# Shaping a minibinder against a bacterial response regulatory domain

The starting design is a helical minibinder of 63 residues, which lays its first two helices against a bacterial response regulatory domain-containing protein.

Target sequence: MARILIVDDDPDIVEAGTLFLEKEGHTVGAAYSRPEGMEAMATFKPDLLILDVMMEQPDDGFRMAQDLRRAGHTLPILMLTSVATASGLAFGKDDEMVPVDDFTAKPVEPAELVAKVARLLAAPSTPGR

Starting binder: PPSAEEDERNFQAIRAVSAELGVEPGSEIWQILTYQGLKLFARGEPARLREVMRELAEELRRQ

Structure prediction before any mutation:
Amino acid sequence: MARILIVDDDPDIVEAGTLFLEKEGHTVGAAYSRPEGMEAMATFKPDLLILDVMMEQPDDGFRMAQDLRRAGHTLPILMLTSVATASGLAFGKDDEMVPVDDFTAKPVEPAELVAKVARLLAAPSTPGR
Amino acid sequence: PPSAEEDERNFQAIRAVSAELGVEPGSEIWQILTYQGLKLFARGEPARLREVMRELAEELRRQ
């Protein structure tokens, strides 16, 4: 059981992700923009962040991830992306200095989301570099 | 860790090279290139940005 924050400007994505993860016994918080997400990091205090790449600006997700690492957060970050080949790319092969821990493609497959969240929660936190 | 100002310069550099390559912001190629560009900056290799983004964009477009 973990506290999971979903940050995505699409409320349907947040609703679906919440449903899938609450079924697994997680507590799920929601934010719908980068500023709301940054505030929720302080108030909700998640163990894992699910973070959309594109919100108001195309790079908002990447920017938020960098903001969080600069602020000292070390929690796992799972990016939601529209890239069809995200799971086929070696995004984490050499994980030094990368602010995110995994990617999953949209539309979100429930089993894939649940599995990736479970794996990230089981892994030790990555120290800042 | 990079300052907020350094992060902004890095994002603008990636945006500029993406525009040179004709890569649409938010597209699949753009997201991959942005991620790889951020990795280059994190490794202290900013001079390779244009080379790496160009080569990867060419490879992705062939697929």
């Amino acid at each position: 059981m973990a506290r999971i924050l979903i940050v995505d400007d699409d409320p349907d994505i947040v609703e679906a992700g919440t449903l899938f993860l609450e079924k697994e016994g997680h507590t799920v918080g929601a934010a719908y923009s980068r500023p709301e997400g940054m505030e929720a990091m302080a108030t909700f205090k998640p163990d894992l962040l699910i973070l959309d790449v594109m919100m108001e600006q195309p790079d908002d997700g990447f920017r938020m991830a960098q903001d969080l690492r600069r602020a000292g957060h070390t929690l796992p970050i799972l990016m939601l992306t529209s890239v069809a080949t995200a799971s086929g790319l070696a995004f984490g092969k050499d994980d030094e200095m990368v602010p995110v821990d995994d990617f999953t493609a949209k539309p979100v497959e429930p089993a894939e989301l649940v599995a990736k969240v479970a794996r990230l929660l089981a892994a030790p936190s990555t120290p800042g570099r | 860790p990079p300052s907020a100002e350094e992060d902004e310069r890095n994002f603008q550099a990636i945006r500029a090279v993406s525009a040179e390559l004709g890569v649409e912001p938010g597209s699949e190629i753009w997201q991959i290139l942005t991620y790889q560009g951020l990795k280059l900056f994190a490794r202290g290799e900013p001079a390779r940005l244009r080379e790496v983004m160009r080569e990867l964009a060419e490879e992705l477009r062939r697929q």

On helix 1, binder Phe11 rests against target Asp59, Phe62, Arg63 and Gln66. Around it, binder Asp7, Glu8 and Arg15 form salt bridges with target Arg70, Arg63 and Asp59, respectively. Helix 2 covers a largely hydrophobic surface that includes target Val53, Phe62, Val83, Phe91 and Phe103. All structures and binding effects here are computed, not measured.

Each variant is compared with the reference, meaning the best design so far.

## The central helices

Q: What does Leu38Ala do on binder helix 2?

A: It is predicted to weaken binding greatly. Leu38 lies against target Phe62, whereas the alanine variant cannot be placed reliably on the target. A methyl group is probably too short to cover the aromatic ring, and leucine stays.

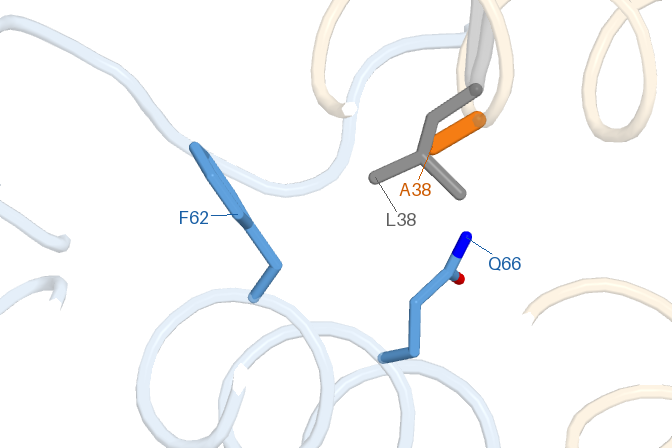
Leu38Ala beside target Phe62 and Gln66, with the old side chain in gray, the new one in orange and target residues in blue. The close-ups each come from a single predicted structure, whose polar contacts are dashed; the description keeps to bonds found in a majority of the models.

Q: How does Ala4Gly, early in helix 1, fare?

A: Predicted binding is about the same. Alanine and glycine both only graze target Arg70, which suggests that the methyl group adds little. A few contacts shift elsewhere, and the reference keeps its alanine.

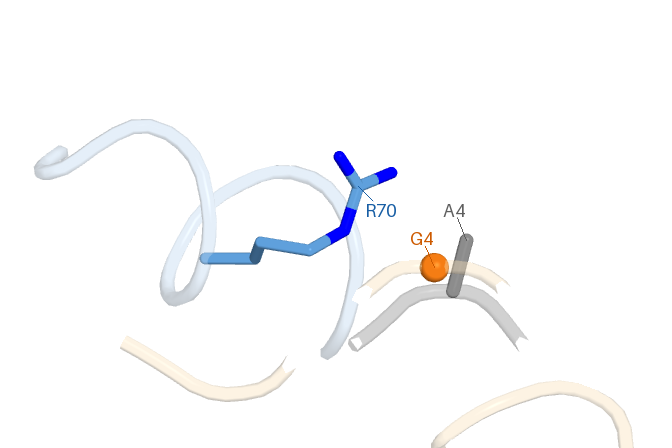
Ala4Gly next to target Arg70.

## The edges of the interface

Q: What follows from Arg15Val, further along helix 1?

A: The variant performs on a par with the reference in silico and is not adopted. Arg15 pairs with target Asp59 but also sits near the positive target Arg63, while valine makes no lasting contact. Losing an attraction and a repulsion together may roughly cancel out.

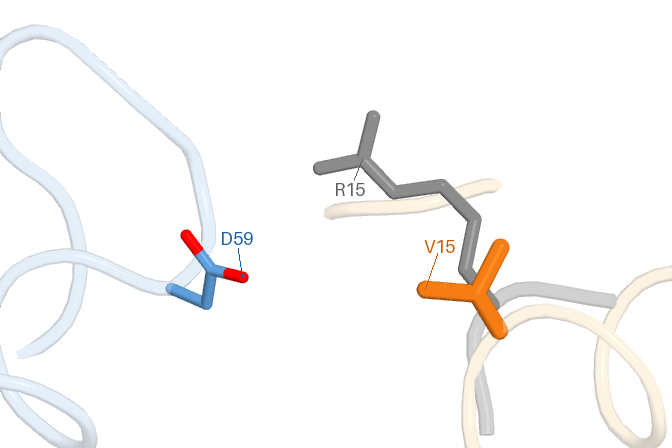
Arg15Val near target Asp59.

Q: And Arg15Trp at the same position?

A: This variant is predicted to bind far better and becomes the reference. In place of the salt bridge, tryptophan lies against target Pro58 and Asp59 and hydrogen-bonds to Asp59. Valine also removes the positive charge, without benefit, so the gain probably comes from the indole, which offers both a broad surface and a hydrogen-bond donor to this target loop.

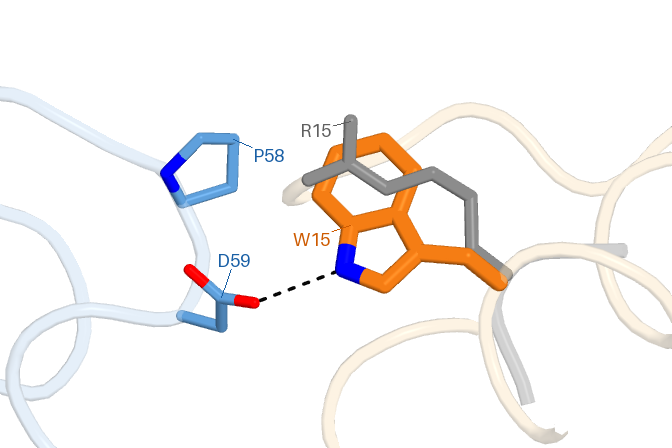
Arg15Trp with target Pro58 and Asp59.

Q: With Trp15 in place, what is the effect of Asp7Glu on helix 1?

A: It underperforms in silico, so aspartate stays. Both acids form a salt bridge with target Arg70 and sit near the negative target Asp67. However, Asp7 hydrogen-bonds to target Gln66 in this reference, while glutamate merely touches it. The extra methylene may carry the carboxylate out of position for that bond.

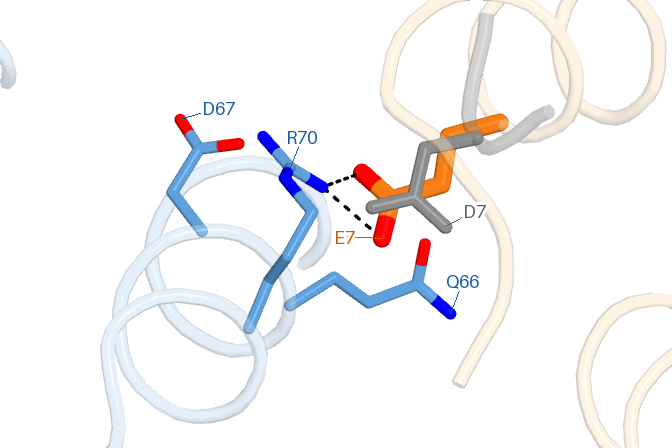
Asp7Glu among target Gln66, Asp67 and Arg70.

Q: How does Pro25Glu, in the loop between helices 1 and 2, turn out?

A: It is predicted to bind much worse and is set aside. Pro25 only brushes target Pro58, yet the variant has no dependable binding arrangement. So light a contact does not explain the loss. Proline may brace the binder's loop, or the new charge may be unwelcome near target Asp59.

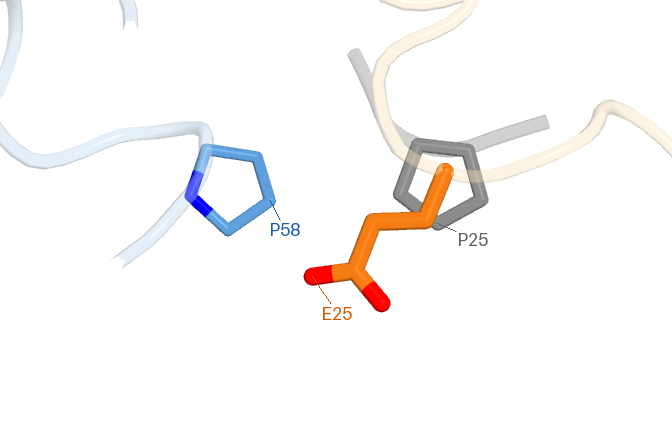
Pro25Glu beside target Pro58.

Q: Back at the start of helix 1, what does Ala4Tyr bring?

A: The substitution is predicted to weaken binding sharply. Where alanine skims target Arg70, tyrosine presses against both Asp67 and Arg70, and binder Asp7 loses its hydrogen bond to target Gln66. Since glycine is tolerated here, the ring's bulk may be disturbing the neighboring polar contacts. Ala4 remains.

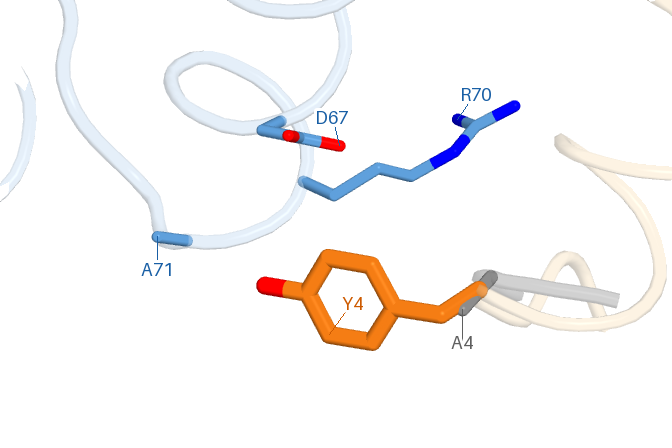
Ala4Tyr with target Asp67, Arg70 and Ala71.

## The hydrophobic surface and the neighboring target helix

Q: What happens with Gln31Trp on helix 2?

A: The variant is predicted to bind worse and is dropped. Gln31 touches target Val53 and Val83 while hydrogen-bonding to Thr81 and Ser82. Tryptophan reaches further, to target Met54, Phe62, Phe91 and Phe103, but makes neither bond, and the bond from binder Asp7 to target Gln66 also goes. The added hydrophobic contact apparently cannot repay these polar losses.

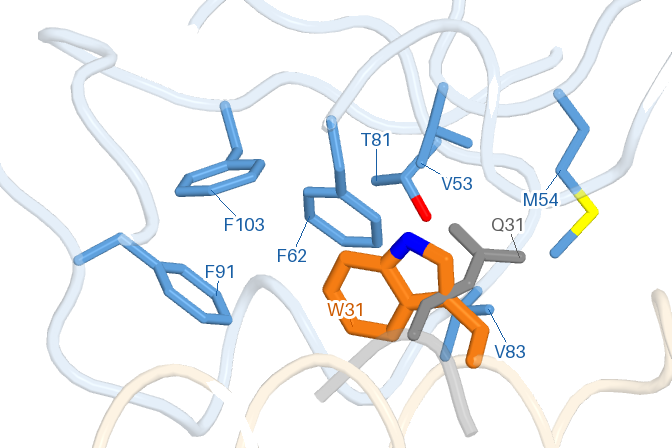
Gln31Trp amid target Val53, Met54, Phe62, Thr81, Val83, Phe91 and Phe103.

Q: How does the design respond to Glu8Pro in helix 1?

A: It underperforms by a wide margin in silico. Glu8 forms a salt bridge with target Arg63, and with proline the binder's placement becomes uncertain. Proline both removes the charge and tends to break helices, so this variant alone cannot separate the two effects.

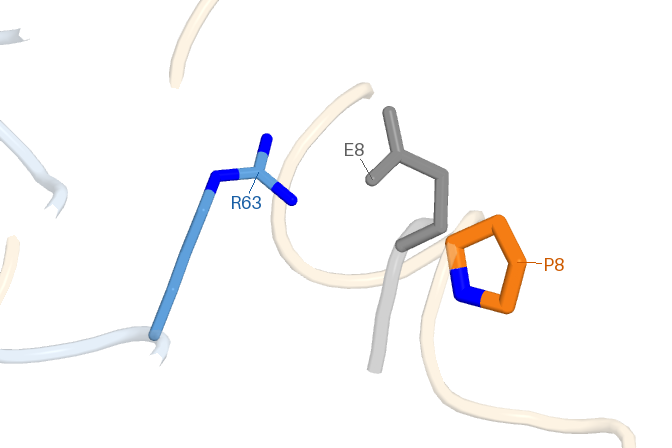
Glu8Pro near target Arg63.

Q: What about Glu8Arg instead?

A: It too is predicted to bind far worse, and Glu8 stays. No trustworthy model of the complex emerges. Arginine suits a helix, which points to the lost salt bridge as the shared cause, perhaps compounded here by repulsion from target Arg63.

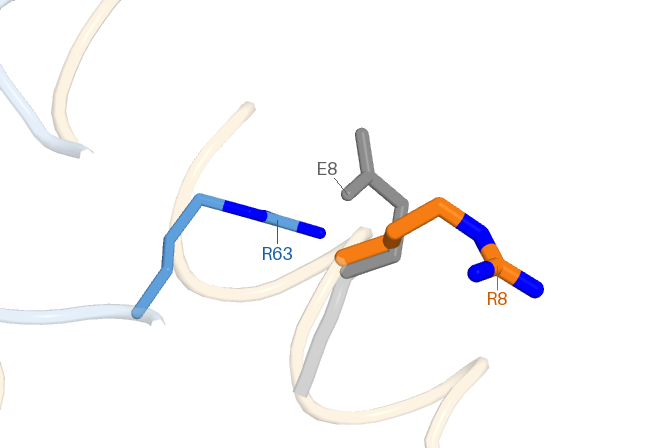
Glu8Arg near target Arg63.

Q: What comes of Ala42Pro, late in helix 2?

A: Binding is predicted to weaken greatly, so alanine is kept. Ala42 lightly touches target Met97 and Val98. Proline settles against Met97, while binder Asp7 loses its hydrogen bond to target Gln66. Lacking a backbone amide hydrogen, proline may distort the helix and shift how the binder sits.

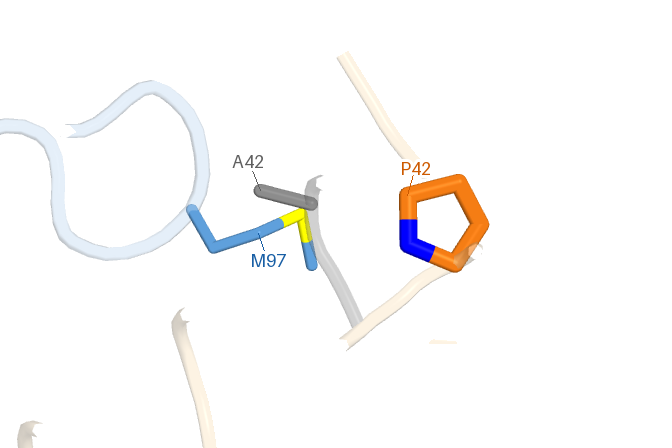
Ala42Pro beside target Met97, with the earlier binder overlaid on the variant's pose.

Q: Returning to position 31, how does Gln31His compare?

A: It underperforms the reference in silico. Histidine contacts target Val53 and Met54 and hydrogen-bonds to the backbone of Pro58, but gives up glutamine's bonds to target Thr81 and Ser82. As with tryptophan, the bond from binder Asp7 to target Gln66 disappears too. Both results suggest that glutamine's flexible amide fits this site better than a ring, and it is retained.

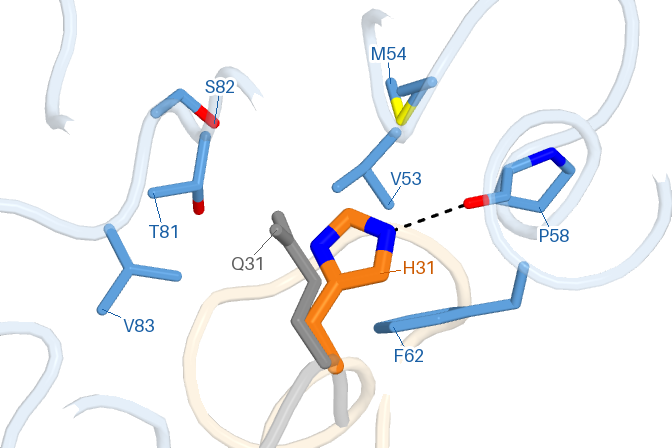
Gln31His with target Val53, Met54, Pro58, Phe62, Thr81, Ser82 and Val83.

Q: What does the added hydroxyl of Phe11Tyr do on helix 1?

A: The variant is predicted to bind much worse. Tyrosine keeps phenylalanine's contacts with target Asp59, Phe62, Arg63 and Gln66, and adds hydrogen bonds to Gln66 and the backbone of Phe62 and Arg63. Meanwhile, binder Asp7 loses its own bond to Gln66. Taking the hydroxyl out of water and displacing an existing partner may cost more than the new bonds return. Phe11 stays.

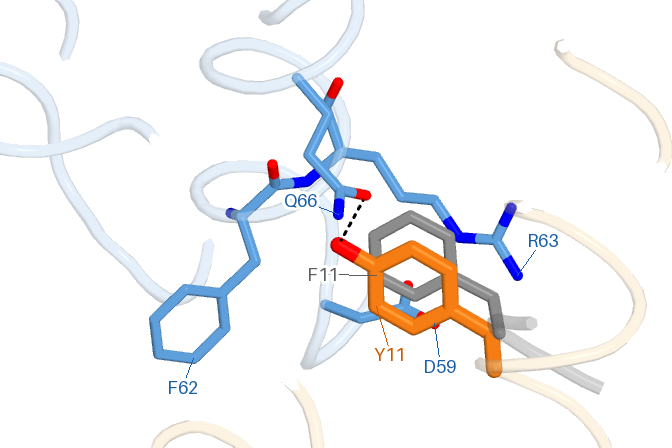
Phe11Tyr among target Asp59, Phe62, Arg63 and Gln66.

Q: How does a hydrophobic side chain fare at position 8, in Glu8Ile?

A: It underperforms heavily in silico and is discarded. Isoleucine cannot pair with target Arg63, and the binder again finds no well-defined position. Proline, arginine and isoleucine differ widely, so their common lack of a negative charge is the simplest explanation.

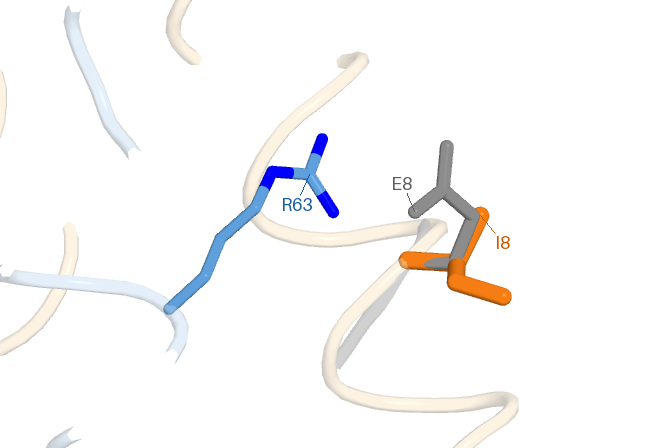
Glu8Ile near target Arg63, with the variant overlaid on the earlier design's pose.

## Behind and beside the binding face

Q: What is the result of Met53Phe on helix 3?

A: It is predicted to strengthen binding, and it joins Trp15 in the new reference. Neither methionine nor phenylalanine holds a steady contact with the target, although binder Pro1 now meets target Arg70. The contacts offer no clear explanation. Phenylalanine might firm up the binder's own core and so steady its binding helices.

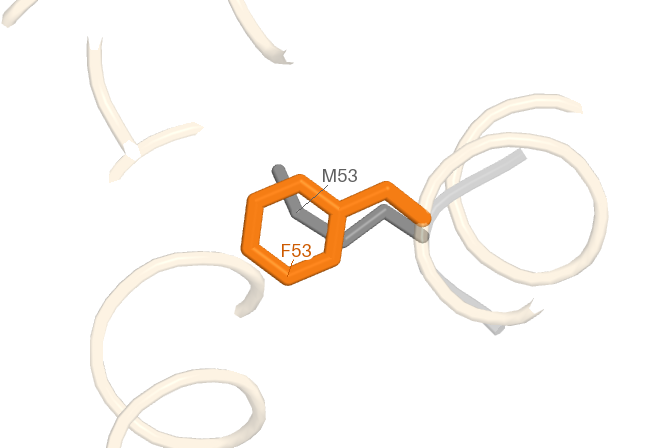
Met53Phe, with no target residue close enough to be drawn.

Q: How does Gln36Glu on helix 2 affect this reference?

A: The variant is predicted to bind worse, and glutamine is kept. Gln36 hydrogen-bonds to the backbone of target Phe91, whereas glutamate only grazes target Ala90. Binder Pro1 also loses its contact with target Arg70. Glutamine probably donates a hydrogen to the backbone carbonyl, which a charged carboxylate cannot do.

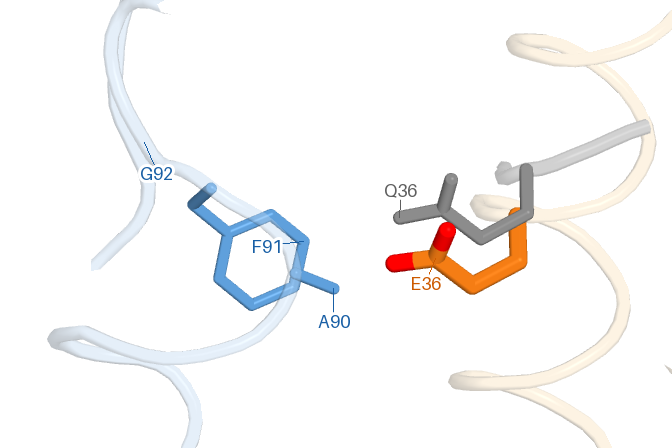
Gln36Glu beside target Ala90, Phe91 and Gly92.

## The whole interface

The best design carries Arg15Trp and Met53Phe. It is predicted to bind far better than the starting design, and its interface is modelled with confidence.

Final binder: PPSAEEDERNFQAIWAVSAELGVEPGSEIWQILTYQGLKLFARGEPARLREVFRELAEELRRQ

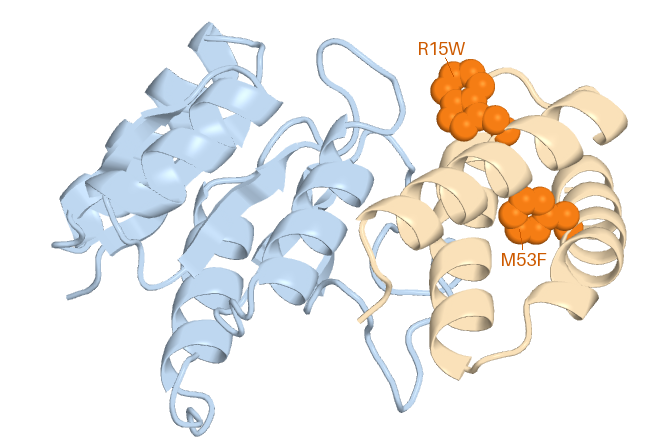
The final complex, with the target in pale blue, the binder in pale orange and the side chains changed by Arg15Trp and Met53Phe as orange spheres.

The predictions favor a hydrophobic center around target Phe62, with phenylalanine at binder position 11 and leucine at 38. Binder Thr34 and Tyr35 also touch that ring, though no variant tests them. At the edge, they favor tryptophan at 15 against target Pro58 and Asp59, and away from the interface, phenylalanine at 53.

Around this center, they favor closely matched polar groups: aspartate at 7 for target Gln66 and Arg70, glutamate at 8 for target Arg63, glutamine at 31 for target Thr81 and Ser82, and glutamine at 36 for the backbone of target Phe91. Binder position 4 does best small, and the loop does better with proline at 25 than with glutamate.

They disfavor proline at helical positions 8 and 42, removing the negative charge at 8, trimming Leu38 to alanine and adding a hydroxyl at 11. Extra contact is no guarantee of better predicted binding: Tyr4, Tyr11 and Trp31 all add interactions, but each loses an existing hydrogen bond and underperforms in silico.